The target was a DUF2922 domain-containing protein from Bacillota.

Target sequence: MKTLQMVFQNQAGKNVSVNIPYVKDGITVEEIRSLMQLIISKNIFETTGGDLIAAMSANVVARDVTEFNVR

Starting minibinder sequence: MSKEEKKKEELKKELKKIIDSKESEEEKIKKAKKVILELFNLGLGIEVLKELKKNHPEFFEAFKEVYEFIKDKFLK

Predicted structure:
């Protein structure tokens, strides 16, 4: 399972994360940049510190689990 | 039921309540935007789209545009 974490700055200067779980492999930096700018321009989210105004960073976080039978 | 699942249900109910309220469209949008971020972060973007379809056409179209971009570029 891979999650895209996008970090924005709000009007109060605080960082806010917007996450997309279950992203596919092979997403590009250009696609991420385009999405983050679209989110800002469409202004679809509100935080306690106001609107999202700037893109700060993005991470893809992967979690792998290996289960062992110990019985 | 997990804390996350309880939170998801609470947020869905809250969004529906905001959308179905008798407040002005402007007030509905202000309240909805905060709830929408929380739902979105829990992977419930499609549920947001379903609720927004009922009202404010400009905000619905804005959210739909973002969600369809995600679906097309990130989820397929």
């Amino acid at each position: 399972m891979k999650t895209l974490q996008m970090v924005f700055q709000n009007q109060a200067g605080k960082n806010v994360s917007v996450n997309i779980p279950y992203v596919k492999d092979g997403i590009t930096v250009e696609e991420i940049r385009s999405l983050m700018q679209l989110i800002i321009s469409k202004n679809i989210f509100e935080t306690t510190g106001g609107d999202l105004i700037a893109a700060m960073s993005a991470n893809v976080v992967a979690r792998d689990v290996t289960e062992f039978n110990v019985r | 039921m997990s804390k996350e699942e309880k939170k998801k249900e609470e947020l869905k109910k809250e969004l529906k309540k905001i959308i179905d309220s008798k407040e002005s469209e402007e007030e509905k949008i202000k309240k909805a935007k905060k709830v929408i971020l929380e739902l979105f972060n829990l992977g419930l973007g499609i549920e947001v789209l379903k609720e927004l379809k009922k009202n404010h056409p400009e905000f619905f179209e804005a959210f739909k545009e973002v969600y369809e971009f995600i679906k097309d570029k990130f989820l397929k």

All structures were predicted, and every change in binding was a computational model's assessment of them, not a measurement.

The first trial, N41W, replaced a binder asparagine in helix 2 that hydrogen-bonded to the backbone of target Ser17 and Asn19. Computed binding went down. The tryptophan lay across target Val18 to Pro21 without those hydrogen bonds, suggesting that bulk was a poor substitute for a polar group beside this strand.

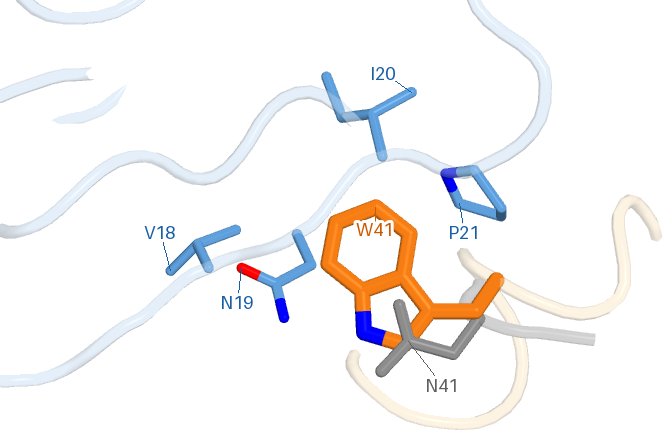
N41W beside target Val18 to Pro21, with the old side chain gray, the new one orange and target residues blue. The close-ups each come from a single predicted structure, whose polar contacts are dashed; the discussion ignores those that don't recur across predictions.

E65W+I70Y altered binder helix 4, where Glu65 formed a salt bridge with target Lys42 and Ile70 touched target Ile20 and Leu35. The pair ranked worse than the starting design. Trp65 met target Leu38 and Lys42, while Tyr70 left Leu35 and hydrogen-bonded to the backbone of target Pro21. Either the lost charge pair or the altered nonpolar fit could have been responsible.

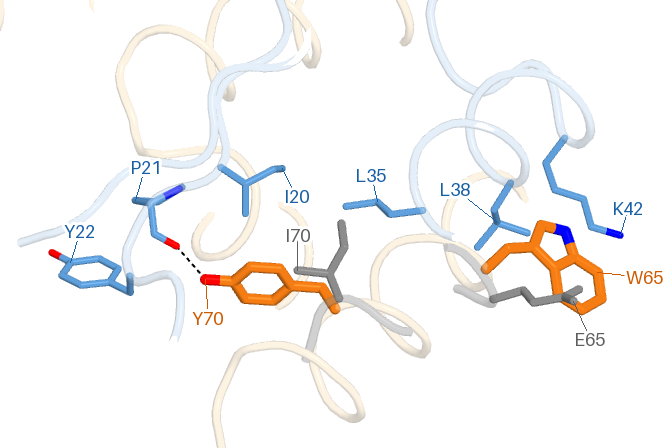
E65W+I70Y with target Ile20, Pro21, Tyr22, Leu35, Leu38 and Lys42.

K33V changed a binder lysine in helix 2 that hydrogen-bonded to the backbone of target Asn43 and lay along Ile44, Phe45 and Glu46 in the same loop. Predicted binding was essentially unchanged, and the starting design was retained. Valine still reached Phae45 and Glu46, so the bond to Asn43 appeared dispensable here.

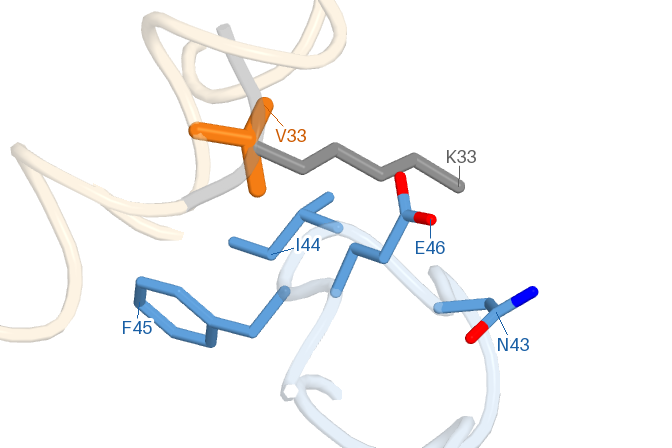
K33V beside target Asn43 to Glu46.

K33N exchanged the same loop-contacting lysine for a short polar residue. The modelled interaction got stronger, making this the best design so far. Asn33 only grazed the loop, but binder Leu37 gained contact with target Val16 and Thr47, and binder Phe40 formed a backbone-to-backbone hydrogen bond with target Asn19. The benefit may have come from this resettling of helix 2.

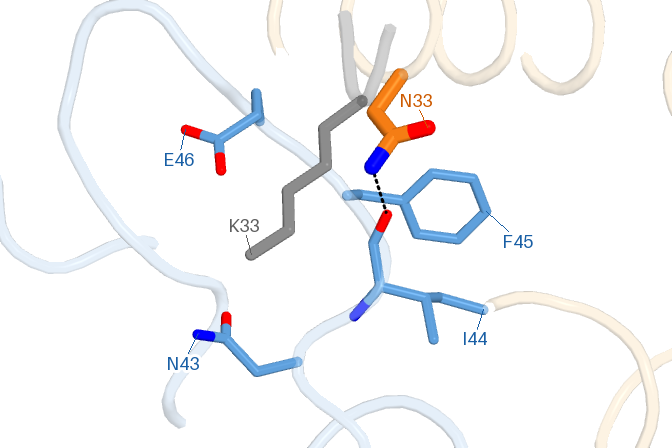
K33N beside target Asn43 to Glu46.

On the Asn33 design, I36W+F63V replaced binder Ile36, which was marginally in contact with target Phe45, and Phe63 in helix 4, which rested against target Ile44 and Phe45. Computed binding fell sharply. Trp36 added no substantial contact, Val63 reached only Ile44, and binder Leu37 lost target Val16 and Thr47. This trial alone could not separate the two mutations.

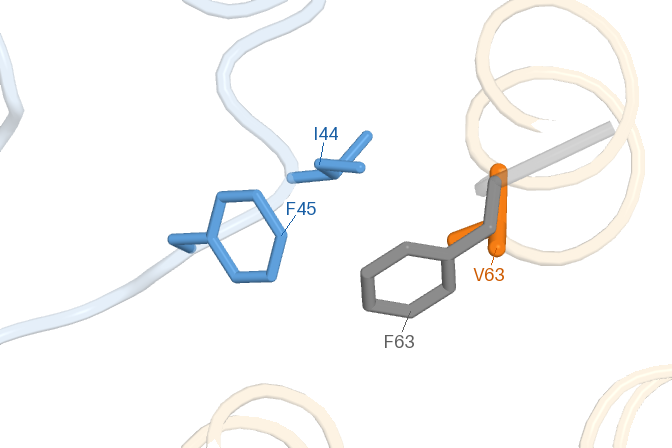
The F63V mutation of I36W+F63V, with target Ile44 and Phe45.

N41Q+K76Q changed binder Asn41, then hydrogen-bonded to target Ser17 and Asn19, and the binder's terminal Lys76, which brushed target Lys24. The calculation favored the pair, and both mutations joined Asn33 in the best design so far. Gln41 kept a hydrogen bond from its backbone to Asn19 but lost the one to Ser17, while Gln76 settled against Lys24. Removing a positive charge near that lysine may have helped, although neither mutation was tested alone.

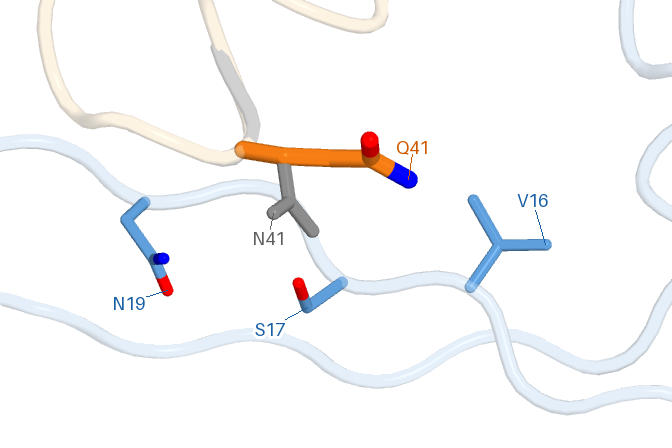
The N41Q mutation of N41Q+K76Q, with target Val16, Ser17 and Asn19.

N33K then restored the binder's original lysine in place of the asparagine that skimmed target Ile44 to Glu46. Predicted binding was greatly reduced. Lysine regained its loop contacts and the bond to target Asn43, but binder Leu37 lost target Val16 and Thr47, and binder Phe40 lost its backbone bond to target Asn19. This mirrored K33N, suggesting that local gains came at the expense of the fit further along helix 2.

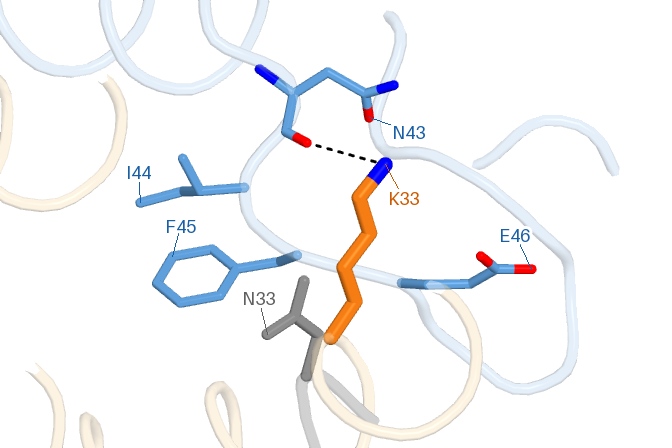
N33K beside target Asn43 to Glu46.

D72K reversed the charge of a binder residue in helix 4 that had no persistent contact with the target. The variant ranked about level with the best design so far and was not kept. Lys72 did not engage the target either, which probably explained the indifference.

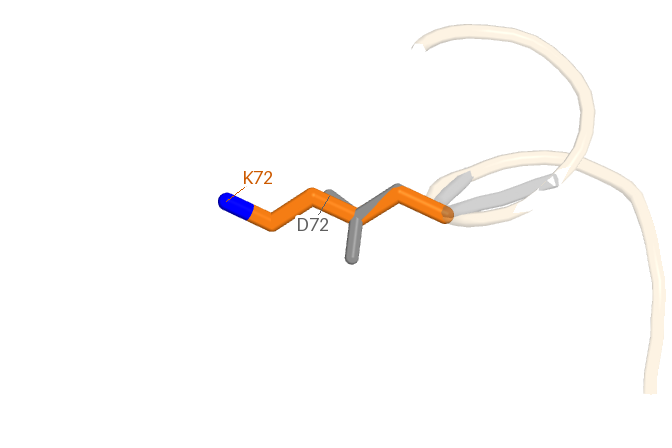
D72K, with no target residue near enough to be drawn.

F40W+E65H replaced binder Phe40, which sat against target Val18, Ile20 and Phe45, and Glu65, the salt-bridge partner of target Lys42. The modelled interaction got weaker. Trp40 preserved the phenylalanine's contacts, whereas His65 made a hydrogen bond in place of the salt bridge. Binder Lys34 and Ile46 also lost target Glu46 and Ile20, respectively. Weaker charge attraction and displacement by the larger ring were both plausible causes.

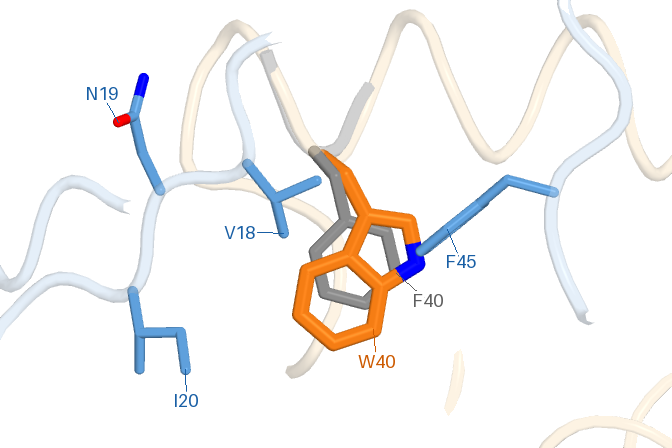
The F40W mutation of F40W+E65H, with target Val18, Asn19, Ile20 and Phe45.

F63V was next tried alone, removing the binder ring that contacted target Ile44 and Phe45. It ranked far worse. Valine again failed to reach Phae45, and binder Lys34 and Leu37 lost contacts as well. The ring probably both covered this nonpolar loop and helped position helix 2, and its removal could have accounted for the earlier I36W+F63V result.

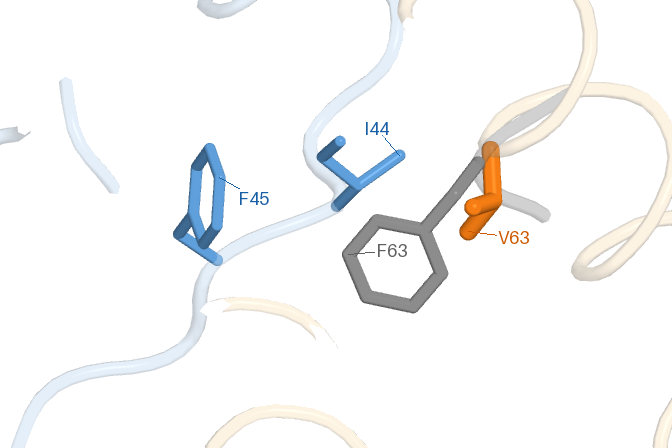
F63V with target Ile44 and Phe45.

F74E+Q76K altered the binder's C-terminal end. Phe74 nestled among target Leu4, Ile27, Glu31, Ile32 and Leu35 and shared a backbone hydrogen bond with target Lys24, which Gln76 also touched. The calculation strongly disfavored the pair. Glu74 left the pocket and Lys76 made only glancing contacts, although binder Leu75 took over the bond to Lys24 and part of the pocket surface. A carboxylate was probably ill suited to a largely nonpolar site bordered by Glu31, but Q76K may have contributed.

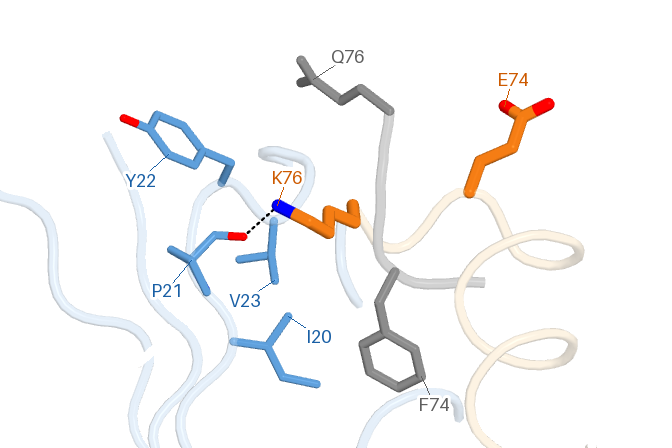
F74E+Q76K with target Ile20 to Val23.

F74R placed a positive charge at the same pocket-filling binder position. Computed binding dropped. Arg74 retained only a faint contact with target Lys24, having lost both the pocket and the backbone bond. The site thus appeared to need a nonpolar side chain, despite the nearby target Glu31.

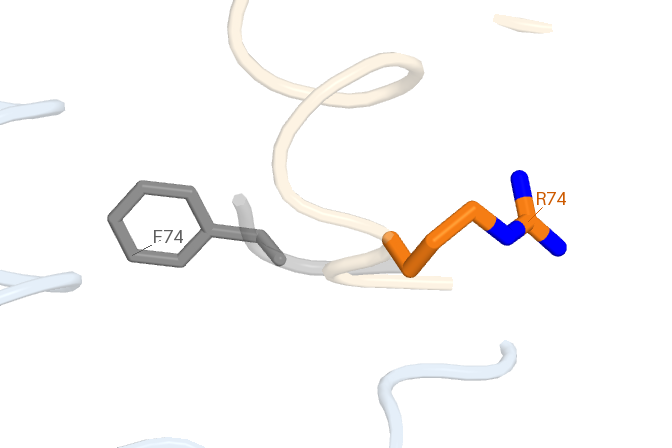
F74R, with no target residue near enough to be drawn.

F40D+G43P changed binder Phe40, which bridged target Val18, Ile20 and Phe45, and the binder's loop residue Gly43, at the fringe of target Asn19 and Pro21. The modelled interaction became much weaker. Asp40 lost the ring's contacts and the backbone bond to Asn19, while Pro43 leaned on Pro21. Putting a charge in place of a hydrophobic ring was a likely cause, although a cost from stiffening the loop could not be excluded.

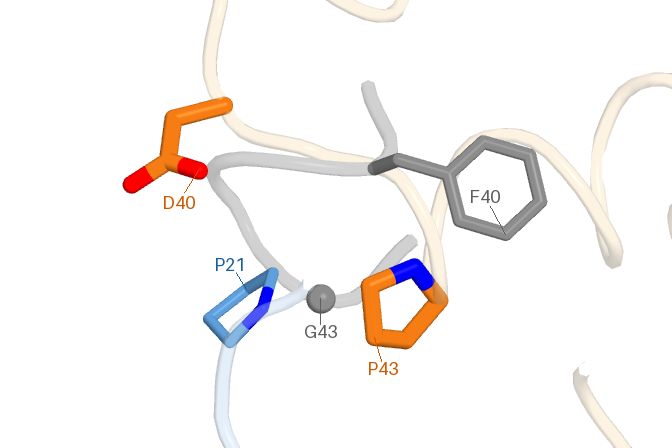
F40D+G43P with target Pro21.

N33K+A62P replaced binder Asn33, loosely adjacent to target Ile44 to Glu46, and Ala62 in helix 4, which scarcely reached target Ile44. Predicted binding improved, and this became the best design so far. Lys33 recovered its loop contacts and the bond to target Asn43, this time without costing binder Leu37 its contacts or binder Phe40 its backbone bond. Because N33K alone had ranked far worse on the same parent, the proline made the difference. Pro62 itself hardly met the target, so it may have acted by adjusting how the helices sat.

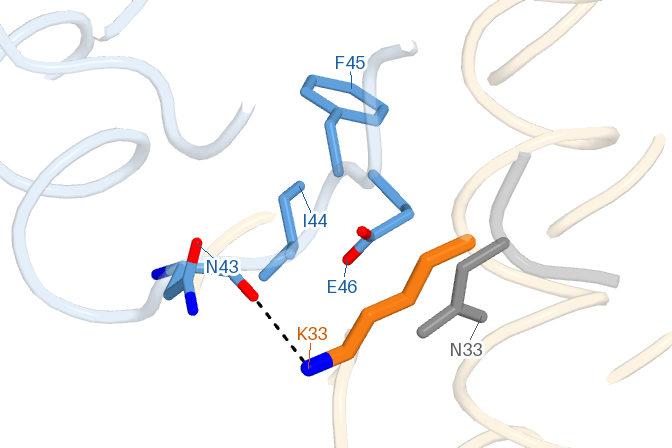
The N33K mutation of N33K+A62P, beside target Asn43 to Glu46.

From that design, K33L+K34D removed adjacent binder lysines: Lys33, lying along target Asn43 to Glu46, and Lys34, touching target Glu46. Computed binding went down steeply. Both new residues made only slight contact, the bond to Asn43 disappeared, and binder Lys30 also lost Glu46. Since K33V and K33N had been tolerated earlier, repulsion between Asp34 and Glu46 was a reasonable explanation, though it was not isolated.

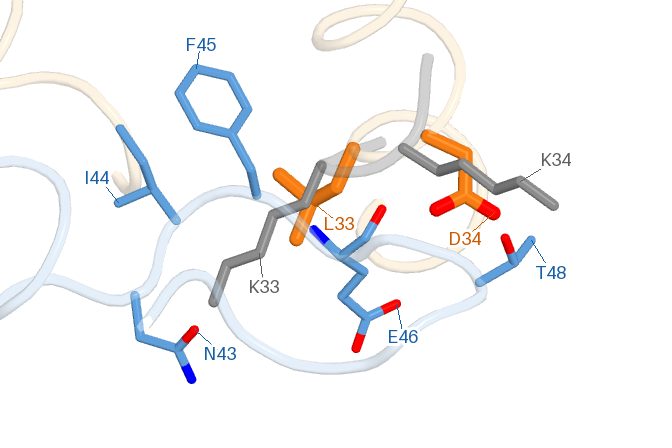
K33L+K34D with target Asn43 to Glu46 and Thr48.

G43T added a side chain to the binder loop where glycine lightly touched target Asn19 and Pro21. The calculation showed no clear preference, and glycine stayed. Thr43 rested on Pro21, but this contact apparently added little.

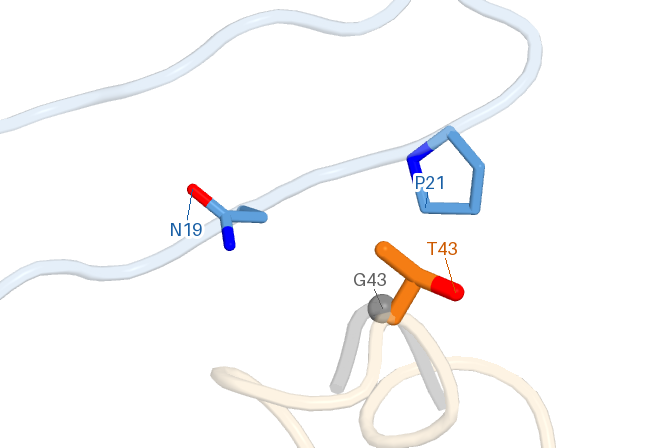
G43T with target Asn19 and Pro21.

K73R+F74L changed binder Lys73, whose backbone hydrogen-bonded to target Lys24, and Phe74, which occupied the target's nonpolar pocket. Predicted binding stayed about the same, and the pair was not carried forward. Both backbone bonds to Lys24 survived, and Arg73 added a salt bridge to target Glu31. Leu74 held target Ile27, Glu31 and Leu35 but not Leu4 or Ile32. Leucine may have been adequate, or the salt bridge may have offset a less complete fit.

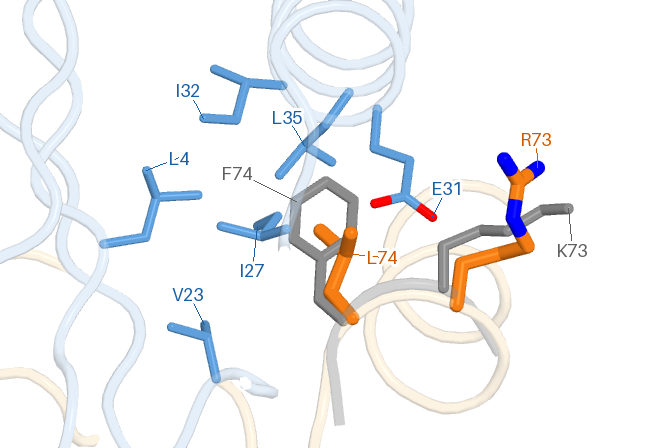
K73R+F74L with target Leu4, Val23, Ile27, Glu31, Ile32 and Leu35.

Q41A shortened the binder glutamine, which by then hydrogen-bonded to the backbone of target Ser17 and, through its own backbone, to target Asn19. Computed binding was little changed, and glutamine was retained. Alanine kept only the bond to Asn19, suggesting that the side-chain bond contributed little and that the earlier N41W penalty owed more to bulk.

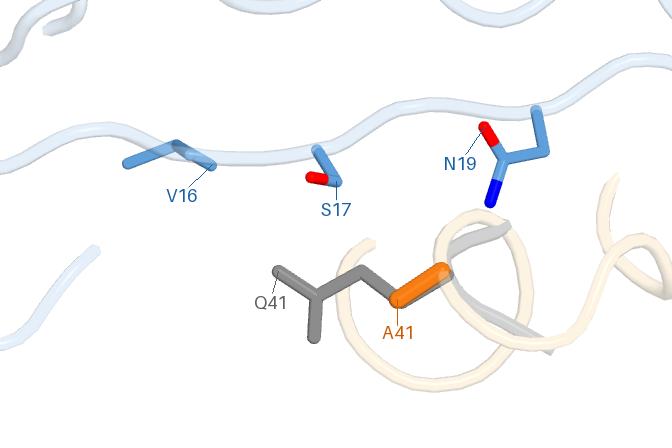
Q41A with target Val16, Ser17 and Asn19.

The best design overall came from the N33K+A62P trial. With lysine restored at position 33, it differed from the start by N41Q+A62P+K76Q. It ranked far better than the starting design, and its interface was predicted with confidence.

Final sequence: MSKEEKKKEELKKELKKIIDSKESEEEKIKKAKKVILELFQLGLGIEVLKELKKNHPEFFEPFKEVYEFIKDKFLQ

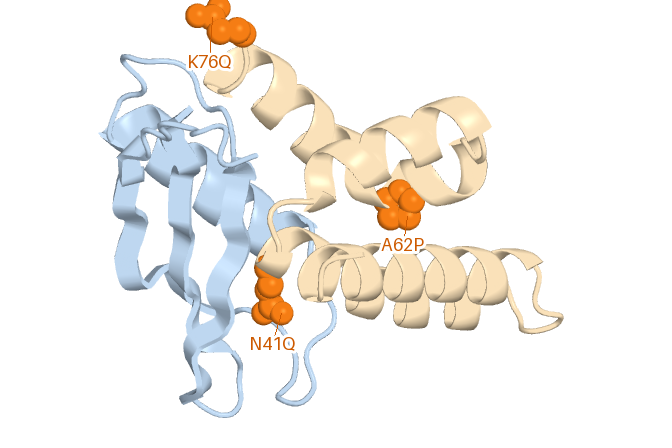
The final complex, with the target pale blue, the binder pale orange and side chains that differ from the start as orange spheres.

Overall, the predictions favored a binder that presented nonpolar side chains from helices 2 and 4. The clearest cases were binder Phe63 beside the target's Ile44 and Phe45 loop, and binder Phe74 in the pocket around target Ile27 and Leu35, where leucine was tolerated together with Arg73. Binder Phe40 against target Val18 and Phe45 also appeared important, although it was changed only in paired mutations. Binder Leu37, Val66, Phe69 and Ile70 completed this face but were not tested individually.

Around that core, the favored designs kept backbone hydrogen bonds to target Asn19 and Lys24, a glutamate at binder position 65 opposite target Lys42, and binder lysines near target Glu46. Gln41 and Gln76 were favored as a pair, and Lys33 outranked Asn33 only when accompanied by Pro62. The calculation disfavored a charge at binder position 74, valine at 63 and tryptophan at 41, as well as paired mutations that put aspartate at 34 or 40 or removed the Glu65 salt bridge.